The target was the Fic-like C-terminal domain-containing protein (Fic: filamentation induced by cAMP) from Eubacteriales.

Target sequence: MLSQIDKSLDDISIQVSESDAYISEAIKKLLEVMEYDIPYTSKILMEKLGLKSKEGFRRNYLRPAIDMNLICMTIPDKPNSRNQRYVKV

Starting nanobody, numbered sequentially along the chain: QVQLQESGGGLVQPGGSLRLSCAASGFTSDIVFMRWYRQAPGEEREFVAFILSSNDGTNYADSVKGRFTISRDNGKNTLYLQMNSLKPEDTAVYFCVAVTEDGVRSWGQGTQVTVSS

Predicted complex (target, then binder):
């Protein structure tokens, strides 16, 4: 079951540019592990998603969800802040 | 702990305007963001508007964009929701929410908005 989902995500990635409005399965999974009104760290989100690559998390989950206004940074003016958290919008 | 008190709800005709207020007290310096939610009878709670404490950045549900404006005063103690061009589907109890740095969520008791001819 998970391998079929992985294949579908790969196929969608081939057909969709990073700027397109398609909601990837990655973004859907990110939103599913987030509750409204809870500020999360990257570490906690990656742990909930079972991800090990910080670069992959930012590229495939975090940045697209922020760009689509589905989540936001709590300190957007300091993107690298140690106090940075993410909130489901 | 932050305590929230909403006011400004009422009965208004379609096309009318209302301004909701939410007075915050307690440890308000710890607030990271505030929101308005709404809930009609028998429906799930719906996001309306969001404001960040750090830079007053805002976000809105698609259903209210261009009609509603979230803001707060310079003292950060009062949150506002200016509601223009009101429609019957805006009828709901409106709740103010504040979340602090430690993740504690505080709710107001809500204020009723009814849009009816």
């Amino acid at each position: 079951m998970l391998s079929q989902i992985d294949k579908s995500l790969d196929d969608i990635s081939i057909q969709v540019s990073e700027s397109d409005a398609y909601i990837s399965e990655a973004i859907k999974k990110l939103l599913e592990v987030m509750e409204y009104d809870i500020p999360y760290t990257s570490k906690i989100l990656m742990e909930k998603l079972g991800l090990k690559s910080k670069e992959g998390f930012r590229r495939n989950y975090l940045r697209p969800a922020i760009d689509m206004n589905l989540i936001c940074m709590t300190i957007p003016d300091k993107p690298n802040s140690r106090n940075q958290r993410y909130v489901k919008v | 702990q932050v305590q929230l008190q909403e006011s400004g709800g009422g009965l208004v005709q379609p096309g009318g305007s209302l301004r909701l207020s939410c007075a915050a007290s307690g440890f308000t310096s710890d607030i990271v963001f505030m929101r308005w939610y709404r809930q009609a009878p028998g429906e799930e709670r719906e996001f309306v508007a969001f404001i960040l404490s750090s830079n007053d950045g805002t976000n809105y549900a698609d259903s209210v964009k261009g009609r509603f404006t979230i803001s707060r005063d310079n003292g950060k103690n009062t949150l506002y929701l200016q509601m223009n061009s009101l429609k019957p589907e805006d009828t709901a109890v409106y709740f103010c929410v504040a979340v602090t740095e430690d993740g504690v969520r505080s709710w107001g008791q809500g204020t009723q908005v009814t849009v009816s001819s």

All structures and effects described here were predicted by computation, and none was measured in the laboratory.

## Mutant 1

Three binder mutations came together: serine 54 to glycine, valine 99 to alanine and glutamate 101 to valine. The mutant was predicted to bind worse than the starting design, which remained the incumbent. In CDR2, Ser54 had hydrogen-bonded to the backbone of target Thr74. In CDR3, Val99 had rested against target Asp37 and Pro39, while Glu101 had grazed target Arg85. The shorter side chains may have given up useful contacts, but the mutant could not be placed reliably on the target.

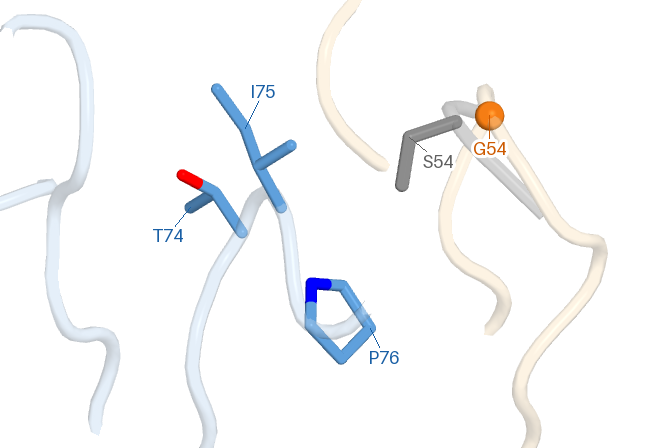
Serine 54 to glycine, overlaid on the incumbent's pose near target Thr74, Ile75 and Pro76, with the old side chain gray, the new orange and target residues blue. Only one of the repeated predictions is pictured each time, with dashes for its possible hydrogen bonds; the discussion ignores those that don't recur across predictions.

## Mutant 2

Changing valine 32 to threonine and arginine 35 to glutamine, both in CDR1, made predicted binding worse. Val32 had touched target Thr74, while Arg35 had formed a salt bridge with target Asp37, hydrogen-bonded to the Lys88 backbone and contacted Val89. No dependable complex emerged. Neutral glutamine cannot form a salt bridge, a plausible cause that was not tested alone.

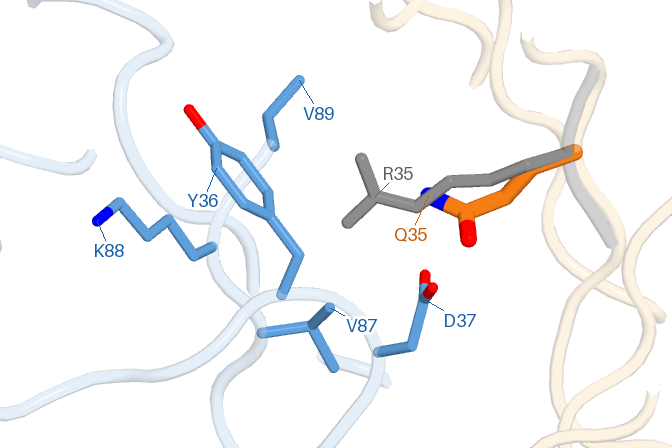
Arginine 35 to glutamine, overlaid on the incumbent's pose near target Asp37, Lys88 and Val89.

## Mutant 3

A mutant combining phenylalanine 33 to methionine, glutamate 101 to aspartate and arginine 105 to lysine was predicted to bind worse. Phe33 in CDR1 had lain against target Asp37 and Val87, and Arg105 in CDR3 had formed a salt bridge with that same aspartate. The new binding arrangement was uncertain. Since every charge was preserved, side-chain shape or reach probably mattered.

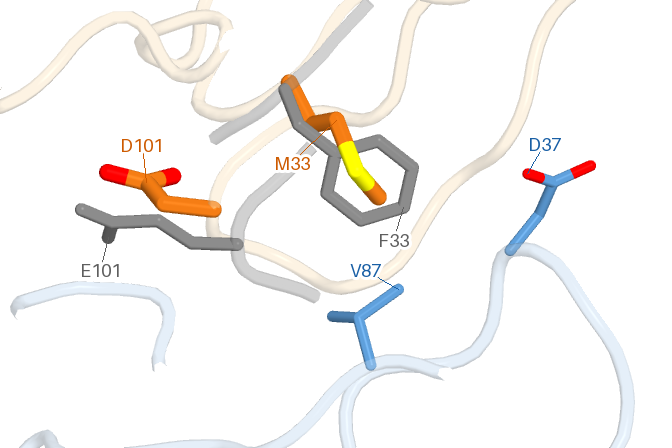
Phenylalanine 33 to methionine and glutamate 101 to aspartate, overlaid on the incumbent's pose with target Asp37 and Val87.

## Mutant 4

With asparagine 59 to aspartate, valine 99 to leucine and glutamate 101 to leucine, the nanobody was predicted to bind worse. Asn59 in CDR2 had contacted target Val89, so the mutant put a charge beside a nonpolar group while adding bulk near target Asp37 and Pro39. Either could have hurt, but there was no trustworthy structure to consult.

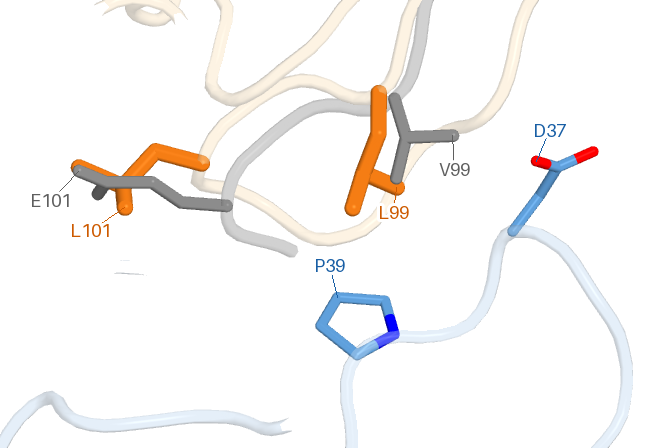
Valine 99 to leucine and glutamate 101 to leucine, overlaid on the incumbent's pose with target Asp37 and Pro39.

## Mutant 5

Next came valine 32 to isoleucine, serine 54 to threonine and valine 99 to threonine, and predicted binding was worse. These mutations enlarged two binder residues beside target Thr74 and introduced a hydroxyl where valine had met target Asp37 and Pro39. The new contacts could not be established, and no single mutation could be blamed.

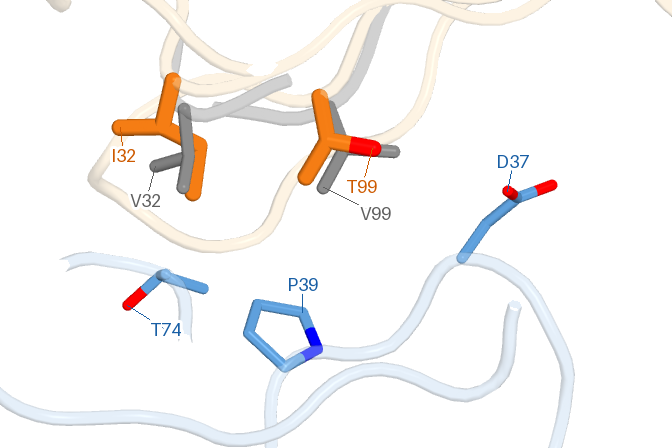
Valine 99 to threonine and valine 32 to isoleucine, overlaid on the incumbent's pose with target Asp37, Pro39 and Thr74.

## Mutant 6

Serine 54 to asparagine and valine 97 to histidine gave a mutant predicted to bind worse. Serine's small hydroxyl had reached the backbone of target Thr74, and Val97 in CDR3 had just brushed target Asp37. The larger replacements may have fitted poorly, although their placement remained unresolved.

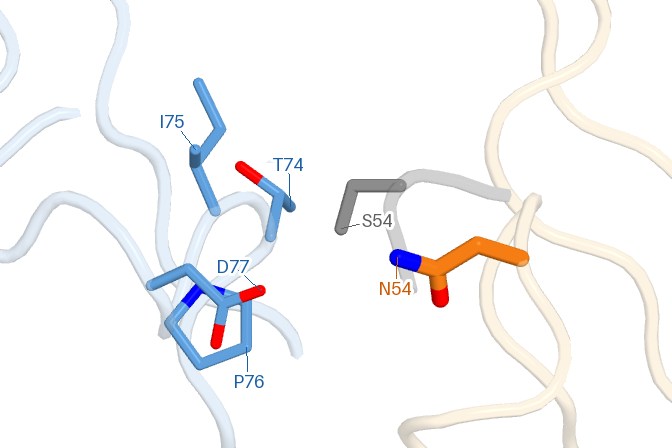
Serine 54 to asparagine, overlaid on the incumbent's pose beside target Thr74 through Asp77.

## Mutant 7

The single mutation of asparagine 59 to tyrosine produced a nanobody predicted to bind far better, and it became the incumbent. Whereas asparagine had reached only target Val89, tyrosine also lay against Asn69 and Cys72. Its broad aromatic ring probably covered this partly nonpolar patch more fully than a short amide could. Binder Arg35 lost its contact with target Val89, apparently an affordable cost.

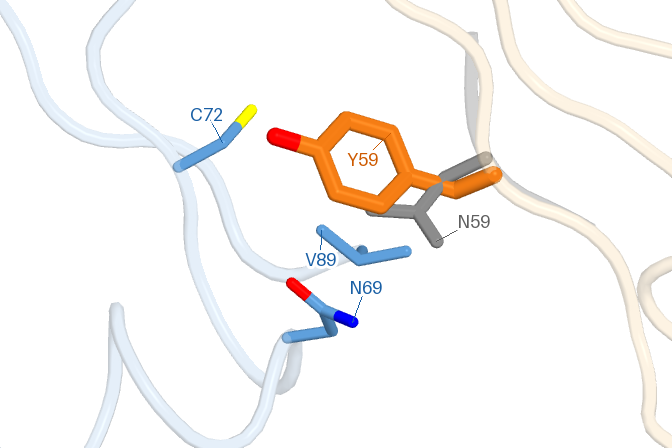
Asparagine 59 to tyrosine, with target Asn69, Cys72 and Val89.

## Mutant 8

Changing arginine 105 to leucine made predicted binding far worse than that of the Tyr59 incumbent. Arginine had both lain against target Asp37 and paired with its negative charge, whereas the leucine mutant had no well-defined binding position. Because this mutation stood alone, it suggested that a shorter hydrocarbon side chain could not stand in for the salt bridge.

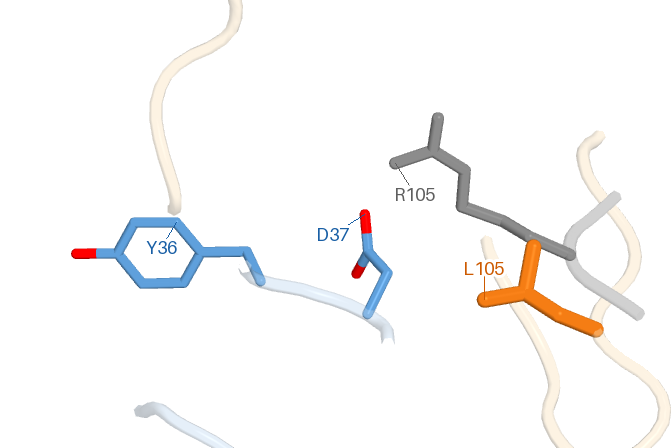
Arginine 105 to leucine, with target Tyr36 and Asp37.

## Mutant 9

Aspartate 30 to glutamate, glycine 57 to glutamine and glycine 103 to proline changed one residue in each CDR. The mutant was predicted to bind better, and all three were carried forward. None of the old residues had touched the target consistently, and of the new ones only Pro103 did, settling against target Pro39. Proline may have supplied nonpolar surface and stiffened CDR3, but its share of the gain was not isolated.

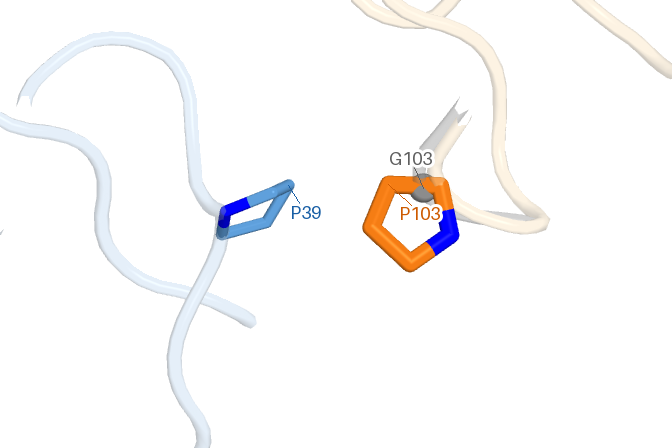
Glycine 103 to proline, with target Pro39.

## Mutant 10

In CDR2, serine 53 to isoleucine and asparagine 55 to tyrosine gave better predicted binding, and both joined the incumbent. Position 53 made no lasting contact before or after. Asn55 had touched only target Pro76, whereas Tyr55 spread across target Ile75, Pro76 and Asp77 and hydrogen-bonded to Asp77. A ring tipped with a hydroxyl suits such a mixed nonpolar and acidic loop, though Ile53 could have helped indirectly. The gain came despite the loss of the hydrogen bond from binder Ser54 to target Thr74.

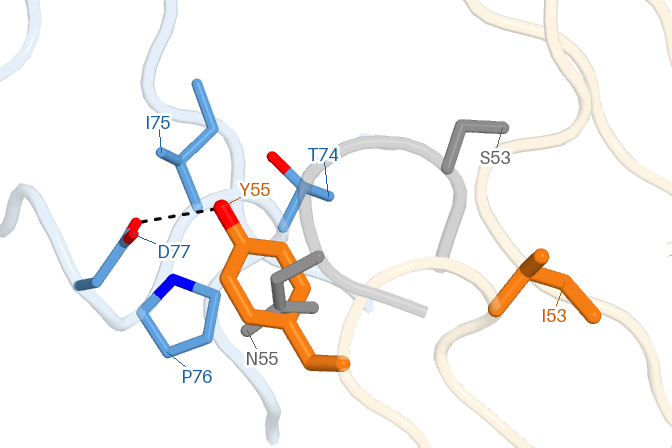
Asparagine 55 to tyrosine and serine 53 to isoleucine, with target Thr74 through Asp77.

## Mutant 11

Arginine 35 to lysine was paired with leucine 52 to glycine, and the result was predicted to bind far worse. No reliable complex was obtained. Lysine kept the charge but lacked arginine's branched tip, which may have been needed to engage both target Asp37 and the Lys88 backbone. Glycine also removed the CDR2 side chain that had covered target Thr74 and Pro76.

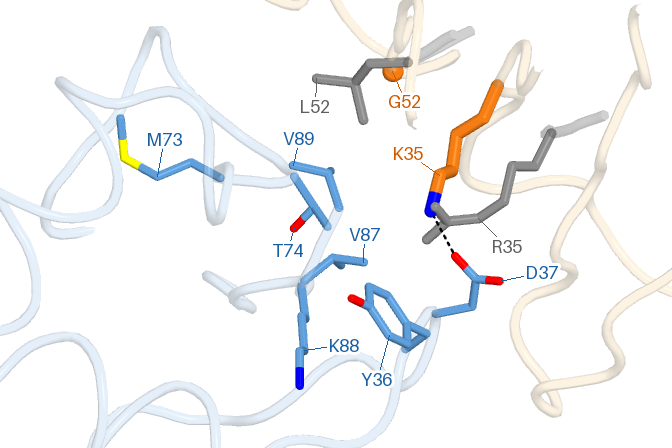
Arginine 35 to lysine and leucine 52 to glycine, with target Asp37, Thr74 and Lys88.

## Mutant 12

A mutant bearing phenylalanine 33 to lysine, tyrosine 59 to phenylalanine and valine 97 to phenylalanine was predicted to bind far worse. It exchanged the ring against target Asp37 and Val87 for a charged chain, removed the hydroxyl at binder position 59 and added bulk near target Asp37. With its position on the target uncertain, it could not reveal whether the hydroxyl itself mattered.

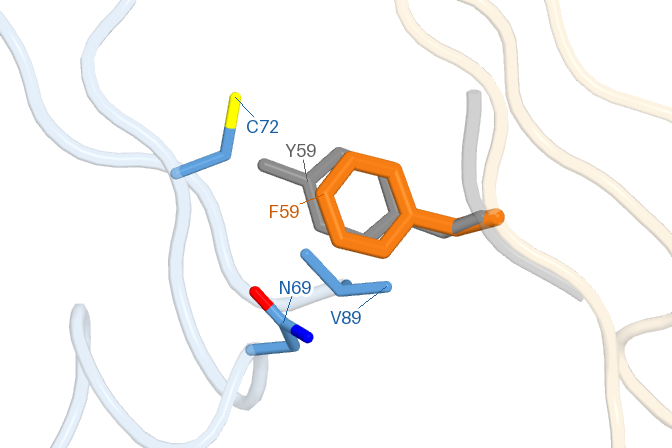
Tyrosine 59 to phenylalanine, overlaid on the incumbent's pose with target Asn69, Cys72 and Val89.

## Mutant 13

After tyrosine 55 to threonine and tyrosine 59 to arginine, predicted binding was far worse. Thr55 merely skimmed target Pro76, giving up Ile75 and Asp77. Arg59 retained target Val89 and hydrogen-bonded to the Asn69 backbone, but lost Cys72. The new hydrogen bond apparently could not compensate for what the two tyrosines had supplied.

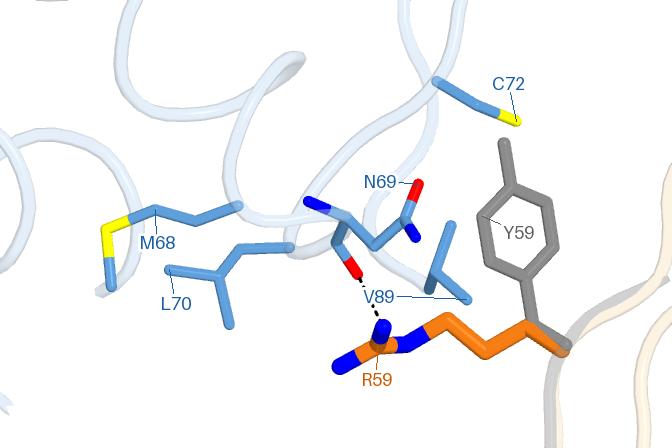
Tyrosine 59 to arginine, with target Asn69, Cys72 and Val89.

## Mutant 14

Tyrosine 55 to leucine, made alone, yielded a mutant predicted to bind far worse. Leucine still touched target Pro76 and Asp77, but lost the Ile75 contact and the hydrogen bond to Asp77. A new contact between binder Phe50 and target Val87 did not make up the difference. The target loop therefore seemed to reward tyrosine's reach, its hydroxyl or both, beyond simple hydrophobicity.

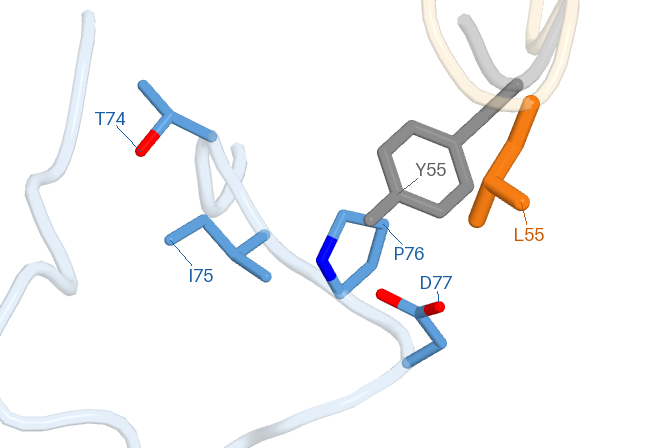
Tyrosine 55 to leucine, with target Thr74 through Asp77.

## Mutant 15

This mutant carried tyrosine 55 to asparagine, tyrosine 59 to asparagine and valine 99 to threonine. It was predicted to bind far worse. Asn55 scarcely reached target Pro76, Asn59 held only target Val89, including a backbone hydrogen bond, and Thr99 rested on target Pro39. The nanobody also shifted: its Arg35 settled against target Tyr36 and Asp37, and its Phe50 replaced Phe47 against target Val89. Losing both rings probably outweighed these new contacts.

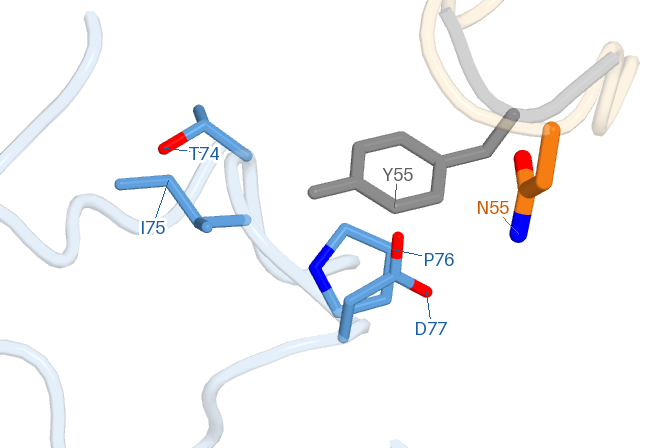
Tyrosine 55 to asparagine, with target Thr74 through Asp77.

## Mutant 16

Together, valine 32 to arginine, leucine 52 to phenylalanine and tyrosine 55 to arginine left predicted binding far worse. All three original residues had lain along the target loop from Thr74 to Asp77. Crowding or the loss of tyrosine could explain the result, although no credible structure showed which. Placing a positive charge near target Asp77 did not rescue the combination.

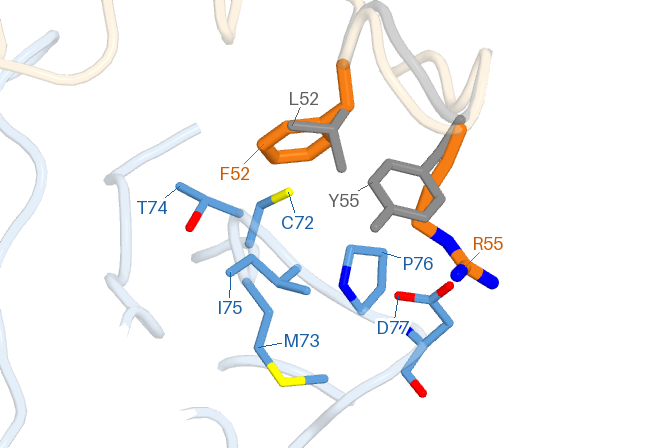
Tyrosine 55 to arginine and leucine 52 to phenylalanine, overlaid on the incumbent's pose with target Cys72 through Asp77.

## Mutant 17

With valine 32 to isoleucine alone, the nanobody was predicted to bind about as well as the incumbent, which was retained. Isoleucine preserved the contact with target Thr74, and a backbone hydrogen bond appeared between binder Glu101 and target Arg85 without evident benefit. This tolerance hinted that the two threonines had been the problem in mutant 5, though the background differed.

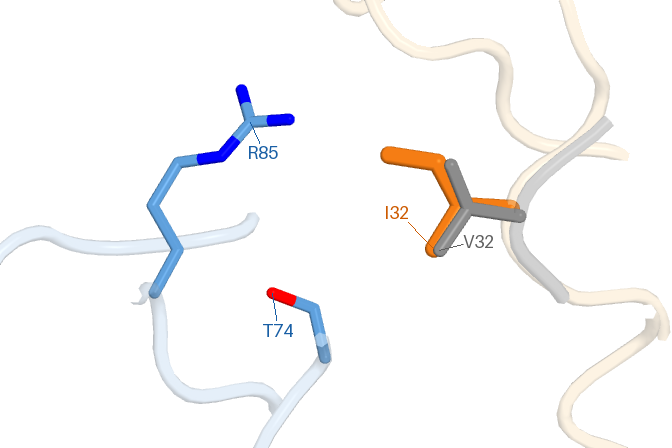
Valine 32 to isoleucine, with target Thr74 and Arg85.

## Mutant 18

Changing tyrosine 59 to aspartate gave a nanobody predicted to bind far worse. Aspartate kept target Val89 but no longer reached Asn69 or Cys72, and binder Phe47 lost its own contact with target Val89. A short, charged side chain seemed poorly matched to this patch, in keeping with mutant 4, which also carried Asp59.

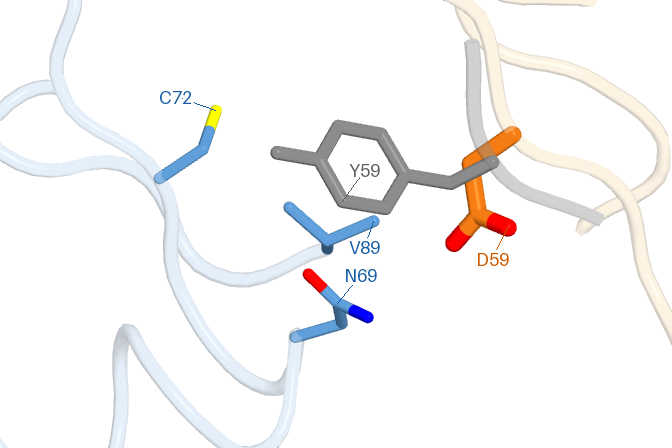
Tyrosine 59 to aspartate, with target Asn69, Cys72 and Val89.

## Mutant 19

Phenylalanine 33 to lysine, now on its own, made predicted binding far worse. Lysine might have paired with target Asp37, yet no convincing complex emerged. The flat ring against target Asp37 and Val87 probably mattered more than another positive charge beside an aspartate already served by binder Arg35 and Arg105. This mutation alone could have accounted for mutant 12.

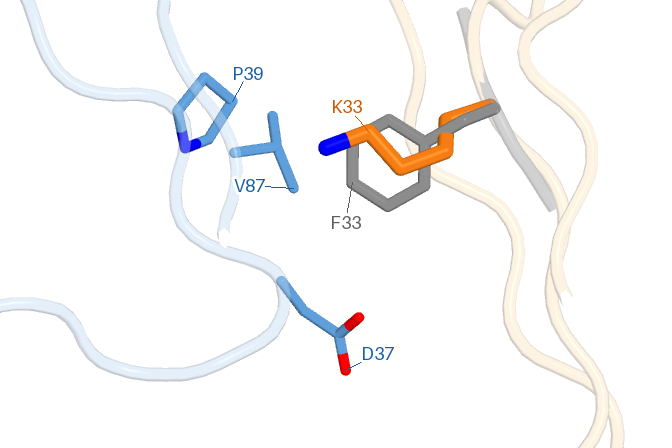
Phenylalanine 33 to lysine, overlaid on the incumbent's pose with target Asp37, Pro39 and Val87.

## Lessons for this target

Mutant 10 was the best design and was predicted to bind far better than the start, with a confidently modelled interface. It carried aspartate 30 to glutamate, serine 53 to isoleucine, asparagine 55 to tyrosine, glycine 57 to glutamine, asparagine 59 to tyrosine and glycine 103 to proline.

Final sequence: QVQLQESGGGLVQPGGSLRLSCAASGFTSEIVFMRWYRQAPGEEREFVAFILISYDQTYYADSVKGRFTISRDNGKNTLYLQMNSLKPEDTAVYFCVAVTEDPVRSWGQGTQVTVSS

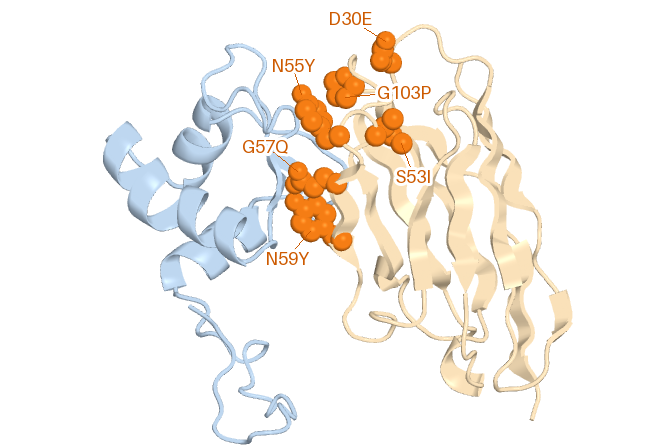
The final complex, with the target pale blue, the binder pale orange and side chains that differ from the start as orange spheres.

The predictions favored a binder that surrounded target Asp37, with salt bridges from Arg35 and Arg105, a hydrogen bond from framework Tyr37 and the ring of Phe33 alongside. They also favored two CDR2 tyrosines: Tyr55 along target Ile75 to Asp77, and Tyr59 across target Asn69, Cys72 and Val89. Single mutations supported the choices at binder positions 33, 55, 59 and 105 most directly. Nonpolar binder residues completed the interface, with valine or isoleucine at position 32 on target Thr74, Leu52 on Thr74 and Pro76, Phe47 on Val89, Phe50 on Cys72 and Pro103 on Pro39.

The predictions argued against removing the binder's charge at position 105 or exchanging its rings at 33, 55 and 59 for smaller or charged side chains, even where an opposite charge lay nearby. Replacing Arg35 or Leu52 also looked unfavorable, although that evidence came only from combined mutations.